The target is a type II toxin-antitoxin system RelE/ParE family toxin from Sphingobacteriaceae.

Target sequence: MNHILRYSPDAETDLDEIDEYYTDISSSVVKNFFKEFFETIAFIEQDPKLFQVRYRGIRIAPMYRYPYGIHYIHNQNSITILRVLHTKRYFK

Starting nanobody, numbered sequentially along the chain: QVQLVESGGGSVQAGGSLRLSCAASGTIRSIAIMGWFRQAPGKEREGVAALSLYGDSTYYADSVKGRFTVSLDNAKNTVYLQMNSLKPEDTALYYCAAFPSSTSVKLNEEYAQYWGQGTQVTVSA

Predicted complex (target, then binder):
């Protein structure tokens, strides 16, 4: 049940911006954010269809403690992380 | 994009030690696991050791358990491979690899997203 998981360049930029934002607040907040982020990635890998399609074939996995969602596409054996966005920035 | 740069390779006599470094730069927050692979002349590339950046997990190939230790310096975004009791069979080009998912601890190279260019380790009898 293994999927090849990759980040788009936009998602990598999103993560850098999040890193900068939370680093200005506290290094412990940054660490906890990314711990939960990778836990959420693991949920996506265990069941890529768990989160419903929201738009353009894209699914959103919400984080629990942080107001962010992981926007991704699942195709056969692959998962592509497209964006990591604050909930106020979701596309409608 | 993540860039990985290995260093610390060289030549050493059997029984000796070397310490490899892999410095990560760029969008390092997309990396869940960093690991080491090696490829000896005429052989397939094989996983050697890895660690989880946000968890407690480490992995070692059976051929290196007890001799090699992987560790992390978070402040420098650098993973080290301490290689002790080196044998001629350890001679190889050593690569650092970065994995976007924490569920890939088995060191299947198919799941790596970023690779370094490699550093040569030569162990003479």
């Amino acid at each position: 049940m293994n999927h090849i998981l990759r980040y788009s360049p936009d998602a990598e930029t999103d993560l850098d911006e999040i890193d900068e934002y939370y680093t200005d607040i506290s290094s412990s907040v940054v660490k906890n954010f990314f711990k939960e982020f990778f836990e959420t990635i693991a949920f996506i890998e265990q069941d890529p269809k768990l989160f419903q399609v929201r738009y353009r074939g894209i699914r959103i996995a919400p984080m629990y403690r942080y107001p962010y969602g992981i926007h991704y596409i699942h195709n056969q054996n692959s998962i592509t992380i497209l964006r990591v966005l604050h909930t106020k920035r979701y596309f409608k | 994009q993540v860039q990985l740069v290995e260093s610390g390779g060289g030549s050493v006599q059997a029984g000796g030690s070397l310490r490899l470094s892999c410095a990560a730069s760029g969008t390092i927050r997309s990396i869940a696991i960093m690991g080491w692979f090696r490829q000896a002349p005429g052989k397939e590339r094989e996983g050697v050791a890895a660690l989880s950046l946000y968890g407690d997990s480490t992995y070692y190939a059976d051929s290196v358990k007890g001799r090699f230790t992987v560790s992390l310096d978070n402040a420098k975004n650098t993973v080290y491979l301490q290689m002790n009791s080196l044998k001629p069979e350890d001679t190889a080009l050593y690569y650092c690899a970065a994995f976007p998912s924490s569920t890939s601890v088995k060191l299947n190279e198919e799941y790596a997203q970023y690779w370094g260019q490699g550093t040569q380790v030569t162990v003479s009898a």

All structures and binding effects described here come from computation, not from measurement.

## Step 1: Positions 29 and 111

The binder receives two edits, R to N at position 29 in CDR1 and Y to G at position 111 in CDR3. R29 forms a salt bridge with the target's D19 and lies against its F34, while Y111 covers target residues N2, H3 and I4.

The pair ranks worse than the starting design, which remains the current lead. N29 hydrogen-bonds to target D16 and D19 and touches L15 and F34, but it carries no charge. G111 only grazes the target. Losing either the charge or the ring could be responsible.

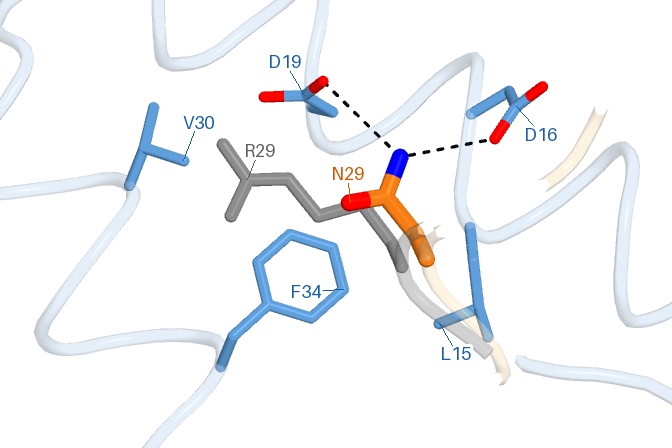
R to N at position 29, with the old side chain gray, the new one orange, and target residues including D16, D19 and F34 blue. In every panel, a dashed line is a polar contact in that particular model; the text goes by what most predictions agree on, which may be fewer bonds.

## Step 2: Position 30

The edit is S to D at position 30 in CDR1, where serine rests against the target's Y7.

This is predicted to be severely damaging, and no reliable bound structure emerges. The target's E12 is nearby, so charge repulsion may compound the cost of a larger side chain.

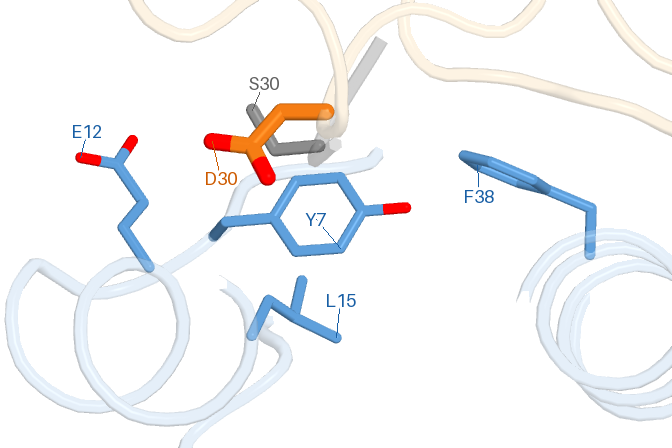
S to D at position 30, with target Y7, E12, L15 and F38.

## Step 3: Positions 29 and 54

R to I at position 29 accompanies Y to F at position 54 in CDR2. R29 pairs with target D19, and Y54 contacts target F34 and F38.

The modelled interaction gets weaker. I29 meets the target's L15 and F34 but leaves D19, and F54 keeps only F38. A new hydrogen bond from binder T27 to target D16 apparently cannot offset these losses.

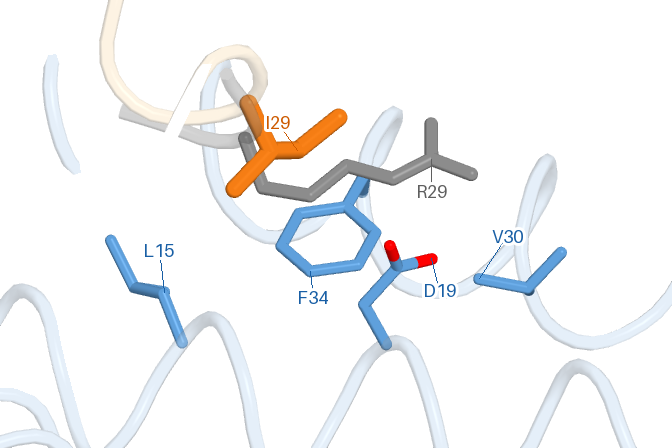
R to I at position 29, with target L15, D19, V30 and F34.

## Step 4: Position 30

S to N at position 30 replaces the serine beside target Y7 with a neutral amide.

The design is inferior by the score, though N30 still touches Y7. The penalty is milder than with aspartate, suggesting that extra size is unwelcome here and negative charge more so.

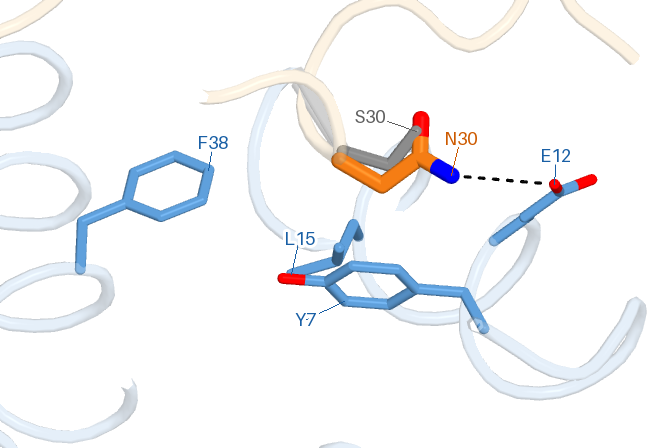
S to N at position 30, with target Y7, E12, L15 and F38.

## Step 5: Positions 29 and 31

The edits are R to L at position 29 and I to V at position 31, both in CDR1. R29 supplies the salt bridge to target D19, whereas I31 only brushes target F38.

Together they are predicted to diminish binding sharply, and the binder's placement becomes uncertain. The missing charge is a plausible cause, but shortening I31 might also disturb the loop.

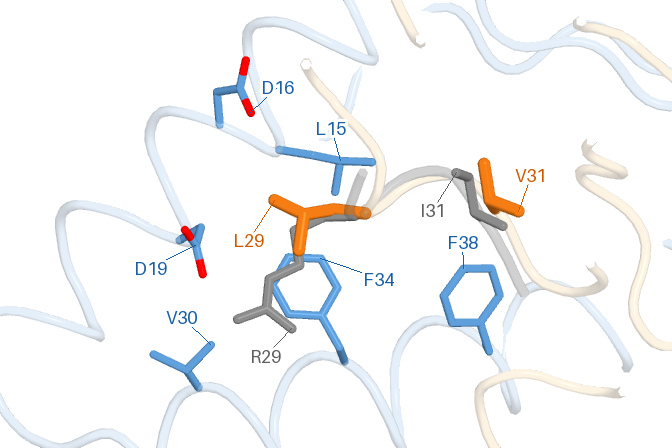
R to L at position 29 and I to V at position 31, with target D19, F34 and F38.

## Step 6: Positions 27 and 30

This step combines T to R at position 27 with S to Y at position 30. In CDR1, T27 sits against target E12 and D16, and S30 against target Y7.

The result ranks worse and has no dependable pose. Arginine might seem suited to acidic neighbours, but both new side chains are much larger and may crowd the interface.

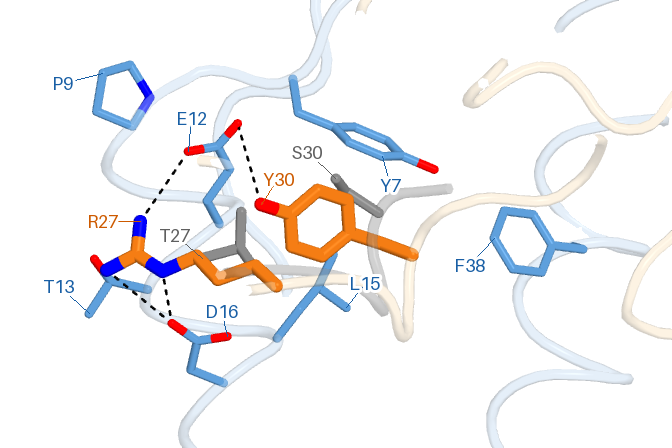
T to R at position 27 and S to Y at position 30, with target Y7, E12 and D16.

## Step 7: Position 27

T to V at position 27 exchanges a hydroxyl for a methyl beside the target's E12 and D16.

The edit is predicted to be tolerated, with no clear gain, and is not kept. V27 touches the same residues, so compact shape probably matters more than the hydroxyl.

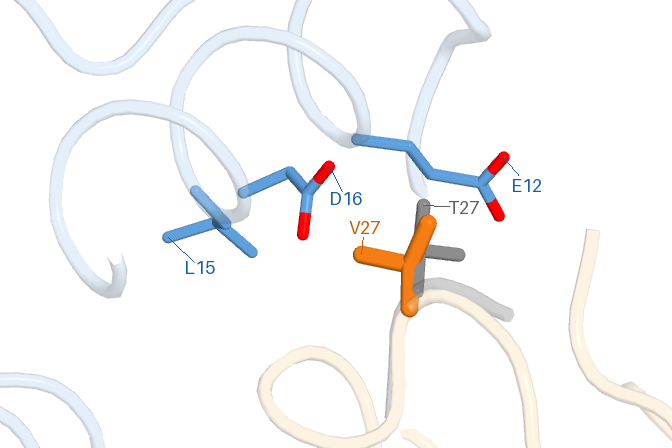
T to V at position 27, with target E12, L15 and D16.

## Step 8: Positions 111 and 114

CDR3 receives Y to R at position 111 and Y to F at position 114. Y111 lies along target residues 2 to 4, and Y114 hydrogen-bonds to target E12.

The ranking hardly moves, so the current lead stays. R111 forms a salt bridge with target E45, while F114 has no lasting contact. Binder T27 loses target D16, and binder A112 and Q113 lose target R6. Gains and losses may roughly cancel.

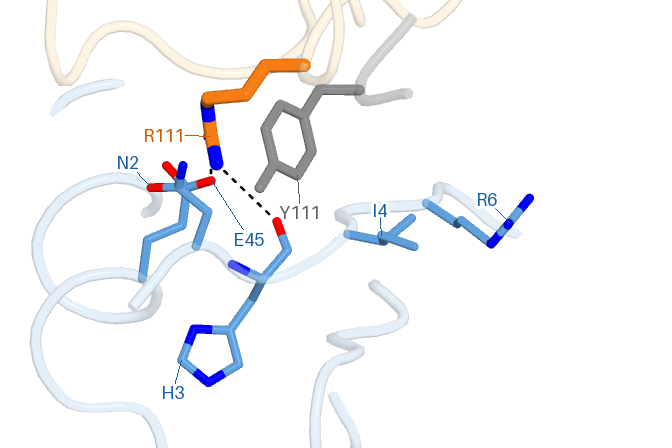
Y to R at position 111, with target N2, H3, I4, R6 and E45.

## Step 9: Positions 54 and 101

Y to W at position 54 comes with S to L at position 101 in CDR3. Y54 rests on target F34 and F38, and S101 hydrogen-bonds to target E45.

By the score, this design is far inferior, and its binding geometry is unresolved. Both edits add bulk, and leucine's side chain cannot hydrogen-bond, so either could be at fault.

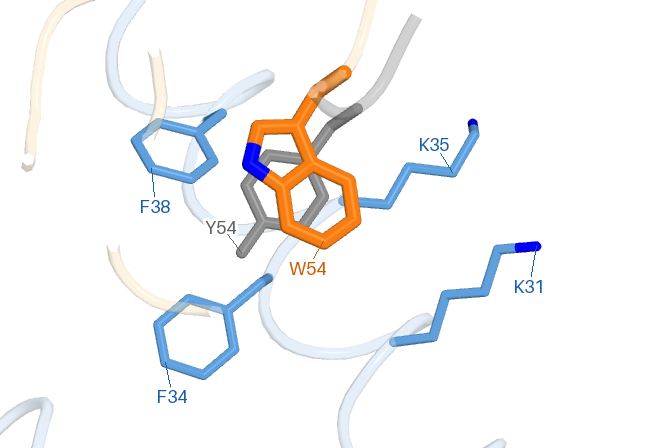
Y to W at position 54, with target K31, F34, K35 and F38.

## Step 10: Position 29

R to Y at position 29 alone replaces the arginine that reaches target D19 and F34.

The modelled interaction gets much weaker, with no trustworthy pose. A neutral, rigid ring probably cannot match arginine, whose flexible chain lies against F34 while its charged tip meets D19.

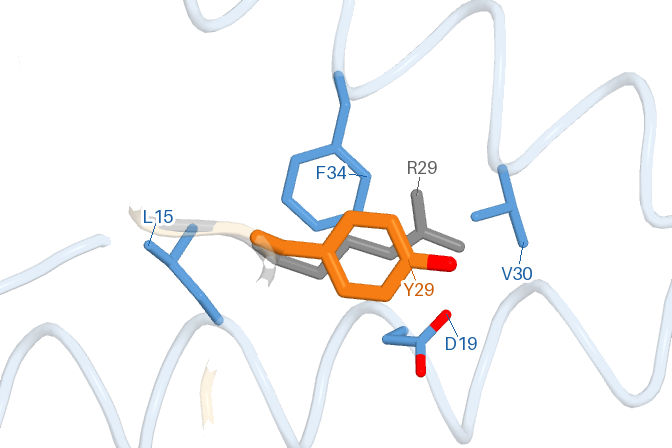
R to Y at position 29, with target L15, D19, V30 and F34.

## Step 11: Position 101

The edit is S to H at position 101, where serine hydrogen-bonds to the target's E45.

It is predicted to diminish binding. Yet H101 keeps that bond and presses against target L5 and E45, and binder T27 gains a hydrogen bond to target D16. These contacts do not explain the decline, though the site may simply prefer a small residue.

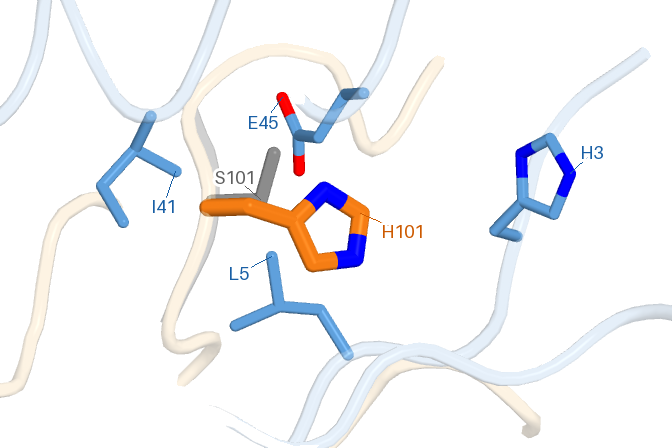
S to H at position 101, with target H3, L5, I41 and E45.

## Step 12: Position 102

S to P at position 102 alters a CDR3 residue that only skims target F38 and A42.

The edit is predicted to be advantageous, and this design becomes the current lead. P102 nestles against F38, I41 and A42 on a target helix. Its nonpolar ring likely suits this hydrophobic patch and may also stiffen the loop.

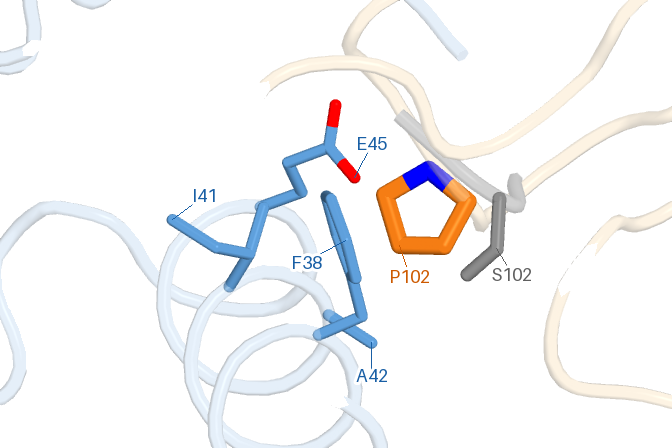
S to P at position 102, with target F38, I41, A42 and E45.

## Step 13: Positions 26 and 102

G to D at position 26 in CDR1 joins P to Y at position 102. G26 has no persistent target contact, while P102 covers target F38, I41 and A42.

The design ranks about level with the current lead and is set aside. D26 stays off the target, and Y102 contacts target F38 and E39. Binder S30, Y54 and P100 gain contacts while Q1, T27 and T103 lose some, suggesting a shifted fit of similar quality.

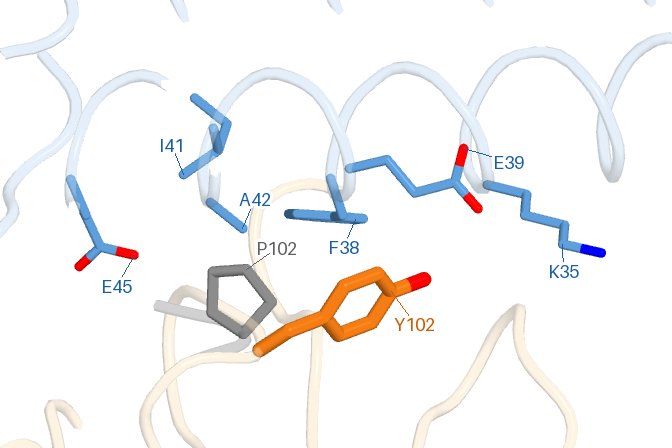
P to Y at position 102, with target F38, E39, I41 and A42.

## Step 14: Position 110

E to K at position 110 reverses a charge in CDR3. E110 touches target I4 and makes a backbone hydrogen bond with target R6.

Predicted binding is essentially unchanged, and the edit is not retained. K110 keeps only a faint contact with I4, so this part of the interface probably contributes little.

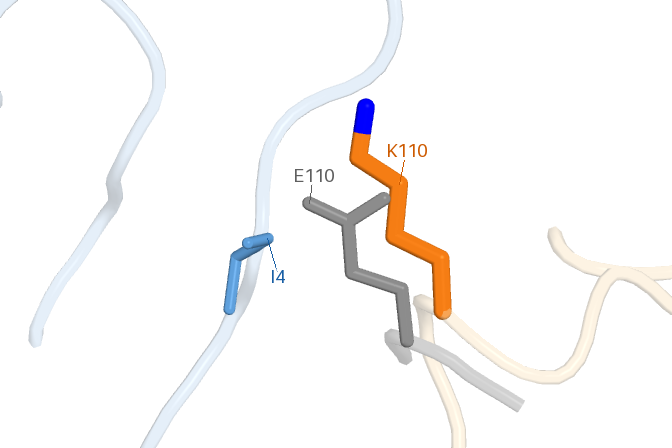
E to K at position 110, with target I4.

## Step 15: Positions 55 and 108

The edits are G to I at position 55 in CDR2 and N to D at position 108 in CDR3. Neither old residue holds a steady target contact.

The pair is superior by the score and carries forward in the current lead. I55 lies against target K35, while D108 remains out of contact. Binder Y54, Q113 and Y114 let go of target F34, R6 and E12, respectively. Isoleucine may benefit from lysine's hydrocarbon stem, but neither edit is tested alone.

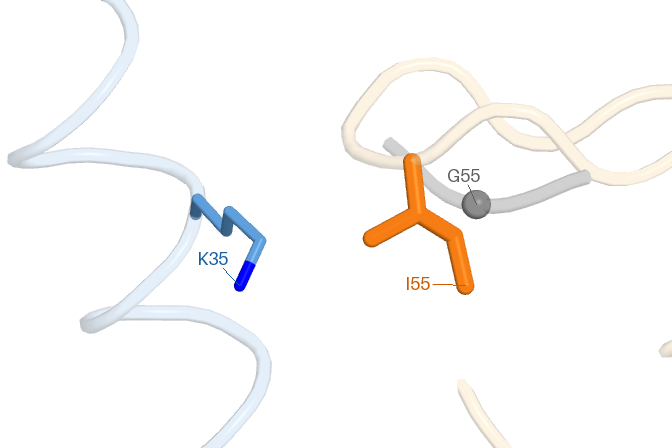
G to I at position 55, with target K35.

## Step 16: Position 106

K to P at position 106 changes a CDR3 residue with no regular target contact.

This is predicted to boost binding and is kept. P106 also stays clear of the target. Binder T103 gains packing against target E45, while binder P100 and Y111 lose target Y7 and I4. The contacts offer no clear explanation, though proline may steady the loop.

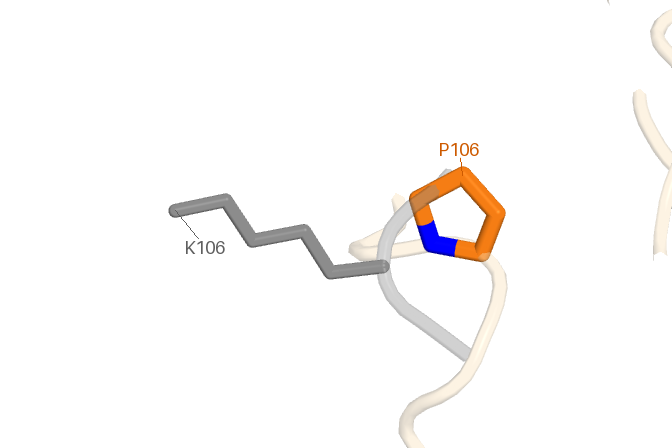
K to P at position 106, with the old binder laid onto the new pose and no target residue close enough to draw.

## The resulting design

The best design overall carries G to I at position 55, S to P at position 102, K to P at position 106 and N to D at position 108. It ranks far better than the start, and its interface is predicted with confidence.

Final sequence: QVQLVESGGGSVQAGGSLRLSCAASGTIRSIAIMGWFRQAPGKEREGVAALSLYIDSTYYADSVKGRFTVSLDNAKNTVYLQMNSLKPEDTALYYCAAFPSPTSVPLDEEYAQYWGQGTQVTVSA

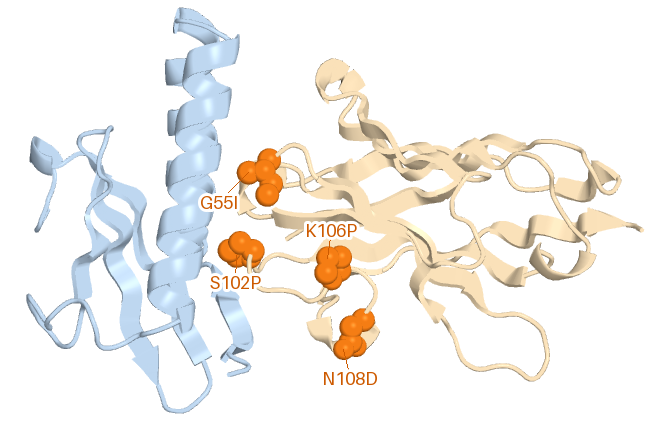
The whole final complex, with the target pale blue, the binder pale orange and side chains that differ from the start as orange spheres.

The predictions favor a binder that covers the target's helical hydrophobic surface and engages the acidic residues flanking it. In CDR1, that means arginine at position 29 for target D19 and F34, serine at 30 beside target Y7, and compact threonine or valine at 27 near target E12. In CDR2, they favor retaining Y54 against target F38, with I55 on target K35 as a possible contributor.

In CDR3, the preferred arrangement is a ring at 102, with proline covering target F38, I41 and A42, flanked by small polar S101 and T103 bonding to target E45. Proline at 106 appears to help indirectly, while positions 110, 111 and 114 seem more forgiving. The predictions argue against replacing R29 with a neutral residue, enlarging position 30 or 101, and especially placing an acid at 30.